The starting design was a nanobody that rested all three of its binding loops on a mostly helical surface of its target, a DUF1798 family protein from Bacillales.

Target sequence: MSEEILYLTEKLLEYNRLFLKYYQEGREKGITHDFEDVIKPFANEVSVINDQWKKVMNEWLSRSNHKYLHLKQIDTTSEHIEQLSIQAFFSKTSKSRFLNSQRTVEYFLLEVVKEIKQ

Starting nanobody: DVQLVESGGGLVQPGGSLRLSCAASGRYFFYLPLGWFRQAPGKEREFIGAIGLLDGGPYYALSEKGRFTISRDNSKNTLYLQMNSLRPEDTAVYYCAATRNGPVILSNIGYWGQGTLVTVSS

Here is the predicted structure of the unmutated complex.
């Protein structure tokens, strides 16, 4: 259980850092990506991991007492991840909105890792 | 600690068919993007195609002309490449590949198999 949660959480941290990388590449260097060959497969990949992460987190929190982790944070973080996985490829997305969402996801996922490893 | 082992290569006549397998070991195989590459003598590794997670379908290099089909069987931890209407120019070492995250492109591959040789000749 916690081994799978750690694996999935660390994978989402890596994706979240890729979201930032892709966003910066588009905004700073004008780099674009093919929708069918890159964007769509990437978004599908993130969606699958994100859905499974949400499932295992809900099960983990239902069986454990975790003072600083709540079900609503899981849902909110999952929604941000889904949106970021697409927004990362569209440099016209508001910079402050993108960065605030990306930072929020980063902080929560790091907190989950800390809770698993304590 | 994913390990990939290709099999199914060999000598085949032009026009023939061959199915390559890539057996994967390691936990969480079904969470990895997977693809196939090949390398002809004296050339760089060339992308053939990849397959996404769960409901993600296969996608292929623009140069691919529909002779190859990629599939995966998560219950057997195996990736497949079905090759039809083979030609001498398909002679190459074929590699199974995985990324940890993100697109299946040469610079992003985190795990390679050792390769299996396909020779297409009379």
């Amino acid at each position: 259980m916690s081994e799978e949660i750690l694996y999935l959480t660390e994978k989402l941290l890596e994706y979240n850092r890729l979201f930032l990388k892709y966003y910066q590449e588009g905004r700073e260097k004008g780099i674009t990506h093919d929708f069918e060959d890159v964007i769509k497969p990437f978004a599908n990949e993130v969606s699958v991991i994100n859905d499974q992460w949400k499932k295992v987190m809900n099960e983990w929190l239902s069986r454990s007492n975790h003072k600083y982790l709540h079900l609503k944070q899981i849902d909110t973080t999952s929604e941000h991840i889904e949106q970021l996985s697409i927004q990362a490829f569209f440099s016209k997305t508001s910079k402050s909105r993108f960065l605030n969402s990306q930072r929020t996801v980063e902080y929560f996922l790091l907190e989950v890792v800390k809770e698993i490893k304590q | 600690d994913v390990q990939l082992v290709e099999s199914g290569g060999g000598l085949v006549q032009p026009g023939g068919s061959l199915r390559l397998s890539c057996a994967a070991s390691g936990r969480y195989f079904f969470y990895l993007p997977l693809g196939w590459f090949r390398q002809a003598p004296g050339k760089e590794r060339e992308f053939i195609g990849a397959i996404g997670l769960l409901d993600g379908g296969p996608y292929y290099a623009l140069s691919e002309k529909g002779r190859f089909t990629i599939s995966r069987d998560n219950s057997k931890n195996t990736l497949y490449l079905q090759m039809n209407s083979l030609r001498p120019e398909d002679t190459a070492v074929y590699y199974c590949a995985a990324t940890r995250n993100g697109p299946v492109i040469l610079s992003n591959i985190g795990y390679w198999g050792q390769g299996t040789l396909v020779t297409v000749s009379s």

Every structure and binding outcome here was computed rather than measured. Residues are numbered sequentially along each chain, without an antibody numbering scheme.

In the binder's first loop, CDR1, Arg27 formed a salt bridge with target Glu3, while Tyr28 and Tyr31 lay around target Glu4 and Tyr7. CDR2 set Leu53 and Leu54 against target Val48. In CDR3, Arg100 paired with target Glu14, Asn101 made hydrogen bonds alongside it, and the backbone of Gly102 bonded to target Glu45. Each variant changed one binder residue in the best design so far, and only improvements were carried forward.

The first variant had glutamine in place of Gly56, a CDR2 residue with no consistent target contact. What this did, basically, was cut predicted binding sharply, leaving no reliable model of the complex. Lost contacts could not explain it, though the loop may have needed glycine's backbone freedom.

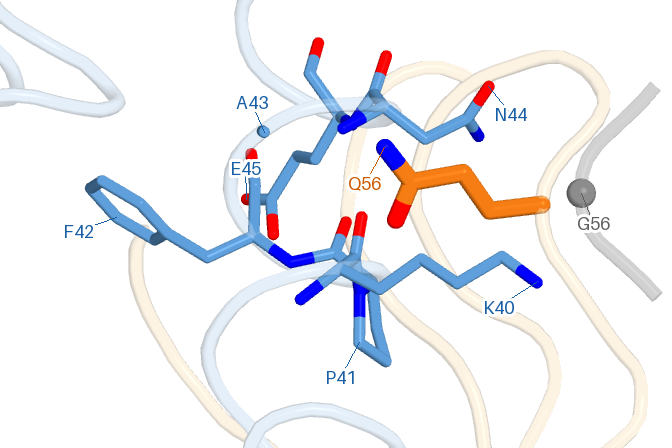
Glutamine (orange) in place of Gly56 (gray), laid onto the earlier design's pose, with target Pro41, Asn44 and Glu45 in blue. These views use one predicted model apiece and draw its polar contacts as dashes; a bond that most other predictions lack is treated as absent in the text.

Next came methionine in place of Tyr28, whose ring leaned on target Glu4 and Tyr7. Predicted binding went far down, and the binder's placement became uncertain. A flexible chain was probably a poor substitute for a flat ring.

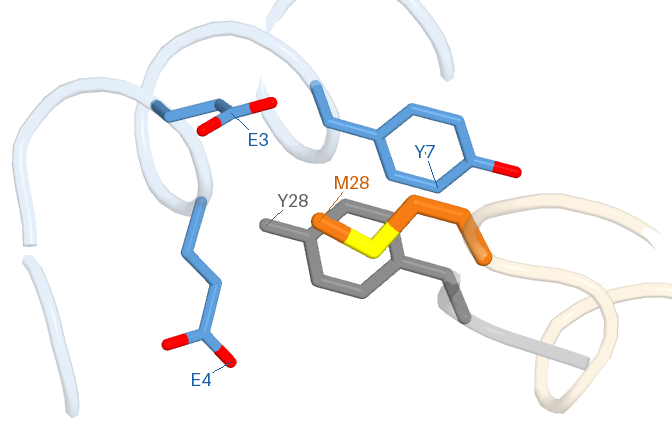
Methionine in place of Tyr28, with target Glu3, Glu4 and Tyr7.

Arginine in place of Tyr31 changed a residue nestled among target Tyr7, Leu8, Lys11, Ile49 and Gln52. The tyrosine also hydrogen-bonded to target Glu4 and, through the backbone, to Lys11. With arginine, the binder was predicted to grip far worse, and no dependable pose emerged. A positive charge likely sat badly in a partly greasy site beside a lysine.

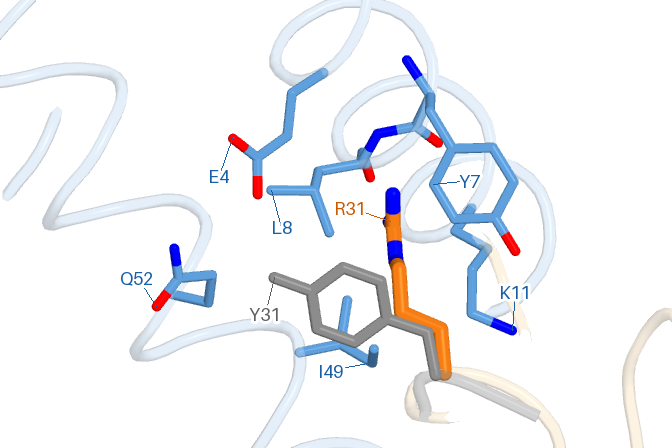
Arginine in place of Tyr31, laid onto the earlier pose, with target Glu4, Tyr7, Leu8, Lys11 and Ile49.

One step along CDR1, arginine went in place of Leu32, which only grazed target Tyr7 and Lys11. Carrying it, the binder was expected to bind much worse than the best design so far. The complex could not be modelled reliably, perhaps because leucine had supported the loop's own shape.

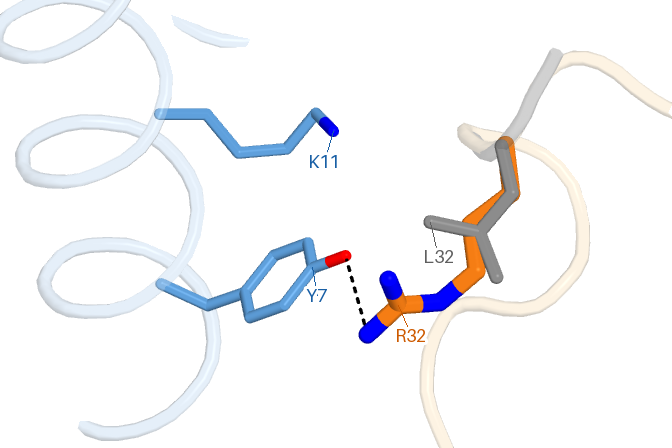
Arginine in place of Leu32, with target Tyr7 and Lys11.

In CDR3, valine went in place of Asn101, which hydrogen-bonded to target Lys11, Glu14 and Tyr15 and rested against that tyrosine. What this mutation did was boost predicted binding greatly, and it was kept. Valine fitted against the same target residues and also reached Leu18. Lysine and glutamate have hydrocarbon stems beneath their charged tips, so this polar-looking site probably acted as a hydrophobic pocket. Asparagine's hydrogen bonds may have gained little over those it could make with water.

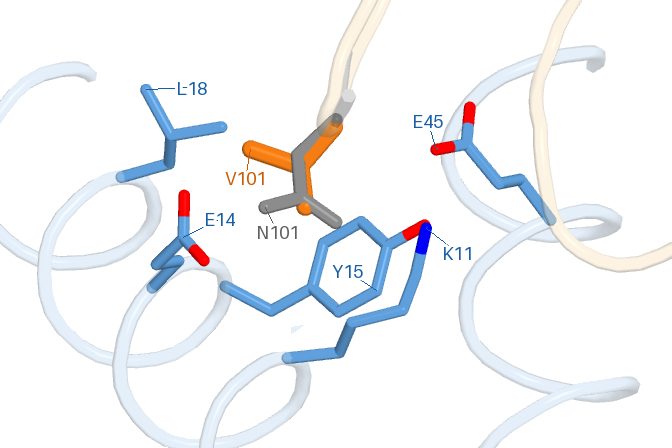
Valine in place of Asn101, with target Lys11, Glu14, Tyr15 and Leu18.

Tyrosine in place of Val101 then brought a ring to that same group of target residues. What happened to computed binding was that it fell steeply. No trustworthy pose was found, suggesting that the ring was too bulky for the pocket.

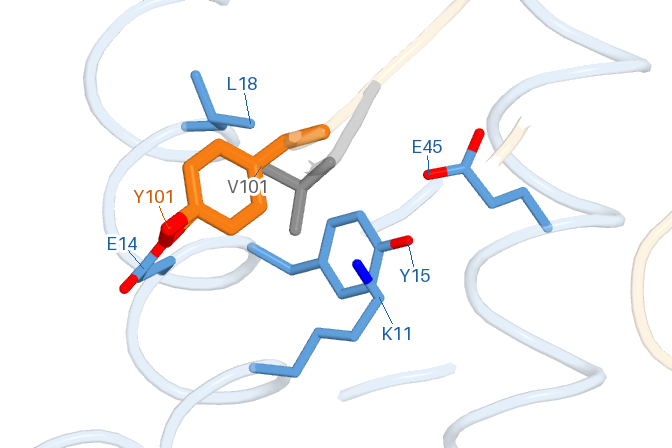
Tyrosine in place of Val101, with target Lys11, Glu14, Tyr15 and Leu18.

Another variant had leucine in place of Tyr28, which at this stage touched target Glu4 and Tyr7 and hydrogen-bonded to the Glu4 backbone. With leucine, the modelled grip was far weaker. The new side chain reached only target Tyr7, and although binder Tyr31 gained packing against target Glu4 and a hydrogen bond to Gln52, that apparently did not make up for the missing ring.

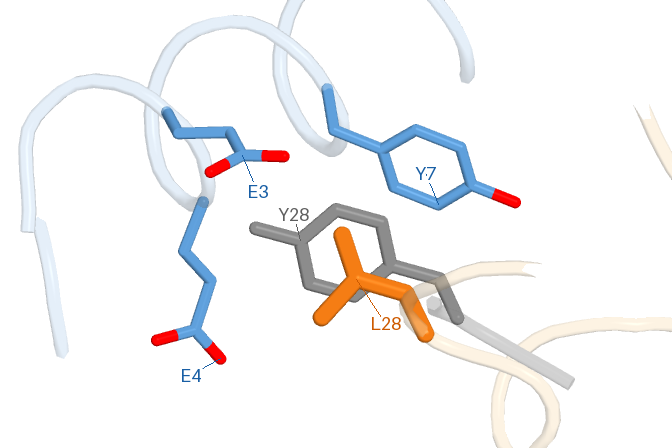
Leucine in place of Tyr28, with target Glu3, Glu4 and Tyr7.

Glutamate in place of Pro33 altered a CDR1 residue that lay against target Glu45. This binder was predicted to bind far worse than the best design so far, and its position was left unresolved. Repulsion between the two glutamates was a plausible cause, as was the loss of proline's rigidity.

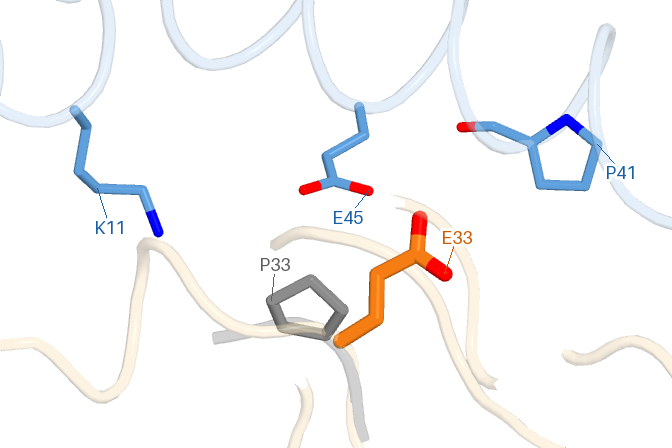
Glutamate in place of Pro33, laid onto the earlier pose, with target Lys11, Pro41 and Glu45.

Also in CDR1, arginine went in place of Phe30, which had no lasting contact with the target. The effect was to raise predicted binding, and Arg30 joined Val101 in the best design so far. The arginine only brushed target Gln52, so direct contacts explained little. Its positive charge may have suited the target's acidic surface.

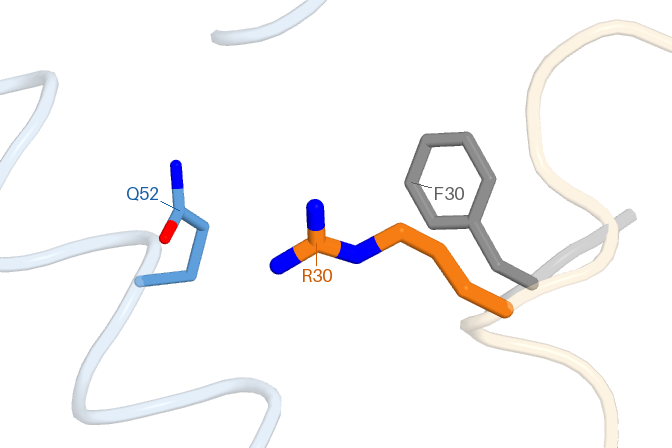
Arginine in place of Phe30, with target Gln52.

Methionine in place of Val101 revisited the contact with target Lys11, Glu14, Tyr15 and Leu18. Predicted binding went down. Methionine kept those neighbours, and binder Pro103 now met target Phe42, but binder Tyr28 lost its packing against target Glu4 and binder Tyr31 its backbone hydrogen bond to target Lys11. The longer side chain may have nudged CDR1 out of position.

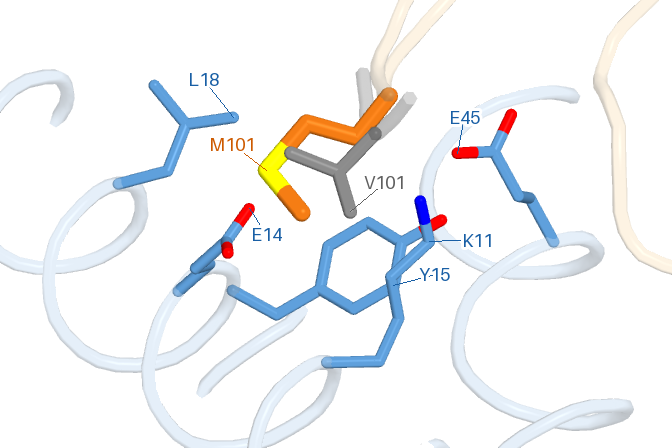
Methionine in place of Val101, with target Lys11, Glu14, Tyr15 and Leu18.

Then came isoleucine in place of Tyr31, which still bonded to target Glu4 and Lys11 and touched Tyr7, Leu8, Ile49 and Gln52. With isoleucine, the binder was expected to grip far worse, and it had no convincing pose. Hydrophobicity alone seemed insufficient without tyrosine's reach and hydroxyl.

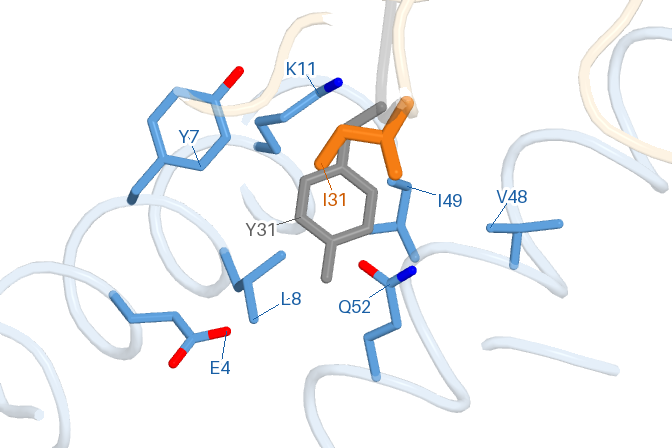
Isoleucine in place of Tyr31, with target Glu4, Tyr7, Leu8, Ile49 and Gln52.

Isoleucine was also tried in place of Tyr28, against target Glu4 and Tyr7. Carrying it, the binder fell far below the best design so far in predicted binding and could not be placed with confidence. A short, branched side chain presumably could not cover the same surface.

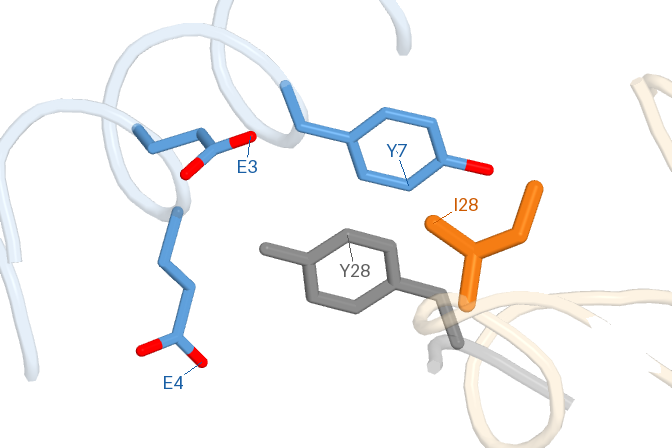
Isoleucine in place of Tyr28, with target Glu3, Glu4 and Tyr7.

In CDR3, methionine went in place of Pro103, which skimmed target Tyr22 and Glu45. What that did was reduce computed binding. Methionine made only glancing contact with target Asp37 and Val38, probably too little to repay the loss of a loop-stiffening proline.

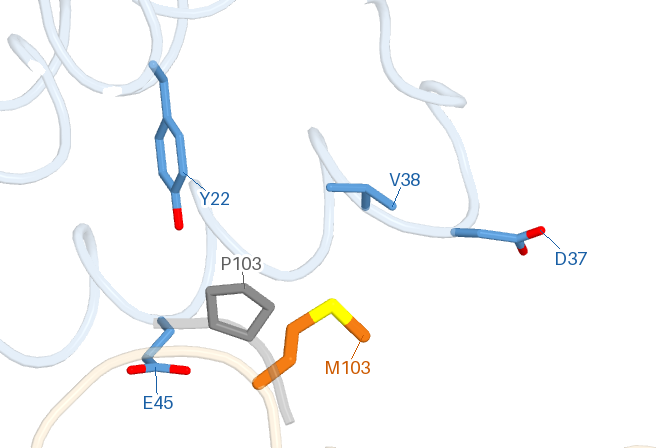
Methionine in place of Pro103, with target Tyr22, Asp37, Val38 and Glu45.

Valine in place of Tyr59 changed a CDR2 residue resting on target Pro41. Predicted binding stayed about where it was, so tyrosine remained. Valine made no regular target contact, implying that the ring had contributed little.

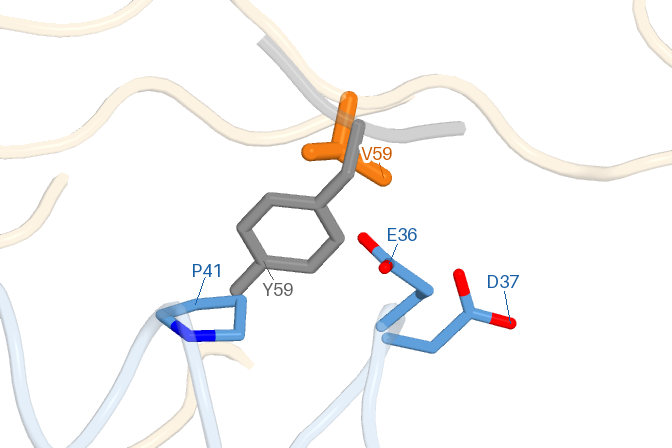
Valine in place of Tyr59, with target Glu36, Asp37 and Pro41.

Asparagine went in place of Tyr31, whose contacts stretched from target Glu4 and Leu8 across to Ile49 and Gln52. With this mutation, the predicted grip was much poorer. Asparagine still touched target Tyr7 and Ile49, kept the backbone bond to Lys11 and hydrogen-bonded to Gln52. It missed target Glu4 and Leu8, however, and likely left the site underfilled.

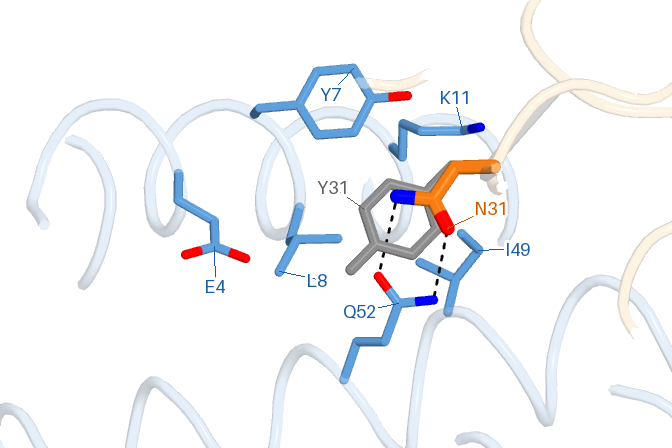
Asparagine in place of Tyr31, with target Glu4, Tyr7, Leu8, Lys11, Ile49 and Gln52.

Next was arginine in place of Leu53, which sat against target Glu45, Val48 and Ile49. This variant was computed to bind far worse than the best design so far, with no credible pose. Despite the nearby glutamate, the patch was probably too tight and greasy for a long, charged side chain.

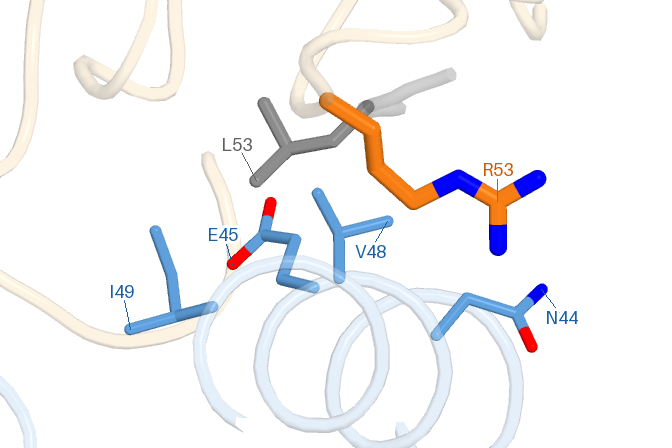
Arginine in place of Leu53, with target Glu45, Val48 and Ile49.

Asparagine in place of Tyr59 returned to the contact with target Pro41. Basically, it left predicted binding as it was and was not kept. Like valine, it lost steady touch with the target, again suggesting a dispensable contact.

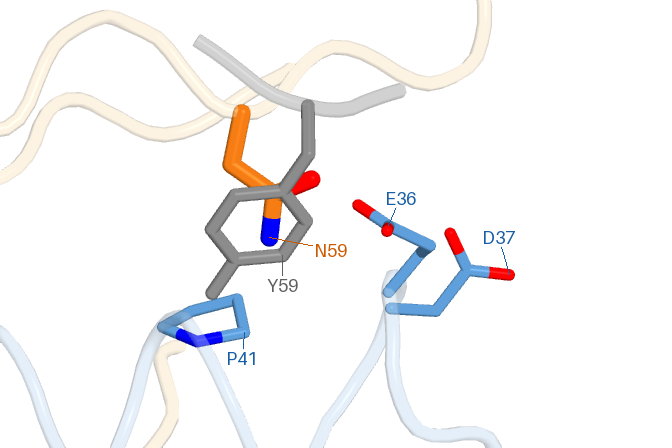
Asparagine in place of Tyr59, with target Glu36, Asp37 and Pro41.

Proline in place of Leu53 offered another side chain to target Glu45, Val48 and Ile49. Predicted binding went up, and the mutation was carried forward. Proline touched target Glu45 and Ile49, while binder Tyr31 gained packing against target Lys11 and binder Leu54 against target Gln52. The compact ring may have steadied CDR2 and let its neighbours settle closer.

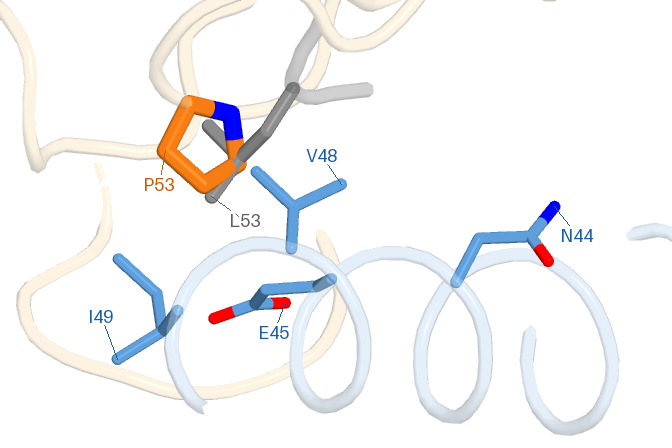
Proline in place of Leu53, with target Glu45, Val48 and Ile49.

On this new background, leucine was tried again in place of Tyr28, which still lay on target Glu4 and Tyr7. With it, the binder was predicted to grip worse. Leucine again reached only target Tyr7, so the ring's extra coverage still seemed to matter, though the penalty was smaller than before.

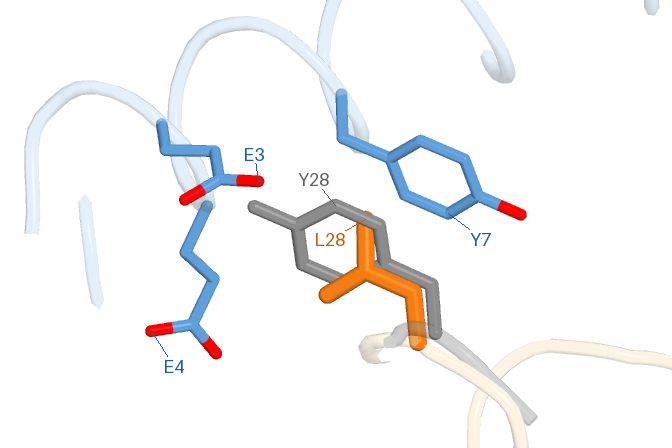
Leucine in place of Tyr28, with target Glu3, Glu4 and Tyr7.

The best design overall had arginine in place of Phe30, proline in place of Leu53 and valine in place of Asn101. It was predicted to bind far better than the start. In its confidently modelled interface, binder Arg30 formed a salt bridge with target Glu4, and binder Pro103 rested on target Val38.

Final nanobody: DVQLVESGGGLVQPGGSLRLSCAASGRYFRYLPLGWFRQAPGKEREFIGAIGPLDGGPYYALSEKGRFTISRDNSKNTLYLQMNSLRPEDTAVYYCAATRVGPVILSNIGYWGQGTLVTVSS

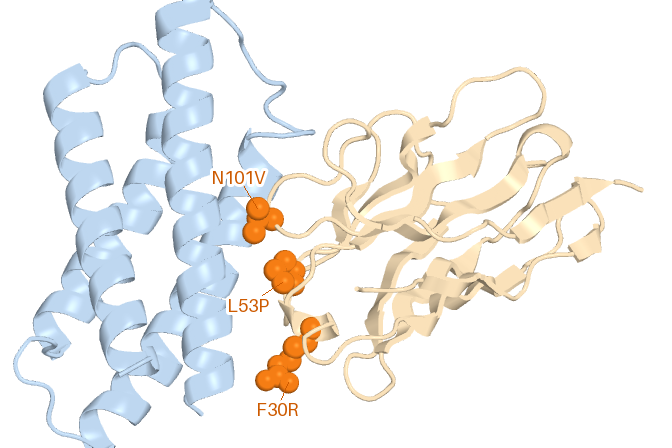
The whole final complex, with the target pale blue, the binder pale orange and the side chains that differ from the start as orange spheres.

For this target, the predictions favored an interface carried by binder positions 28, 31 and 101. Tyrosine beat every replacement tried at 28, against target Glu4 and Tyr7, and at 31, where it spanned target Glu4, Leu8 and Ile49. At 101, beside target Tyr15 and Leu18, small hydrophobic valine did better than polar or bulkier choices. Around these, the models preferred compact proline at 53, arginine at 30 near the target's acidic residues, and the original Leu32, Pro33, Gly56 and Pro103, perhaps for loop shape. Position 59 tolerated smaller side chains. The changes to avoid, by these predictions, were removing the ring at 28 or 31, overfilling the pocket at 101, and putting arginine at 31, 32 or 53 or glutamate at 33.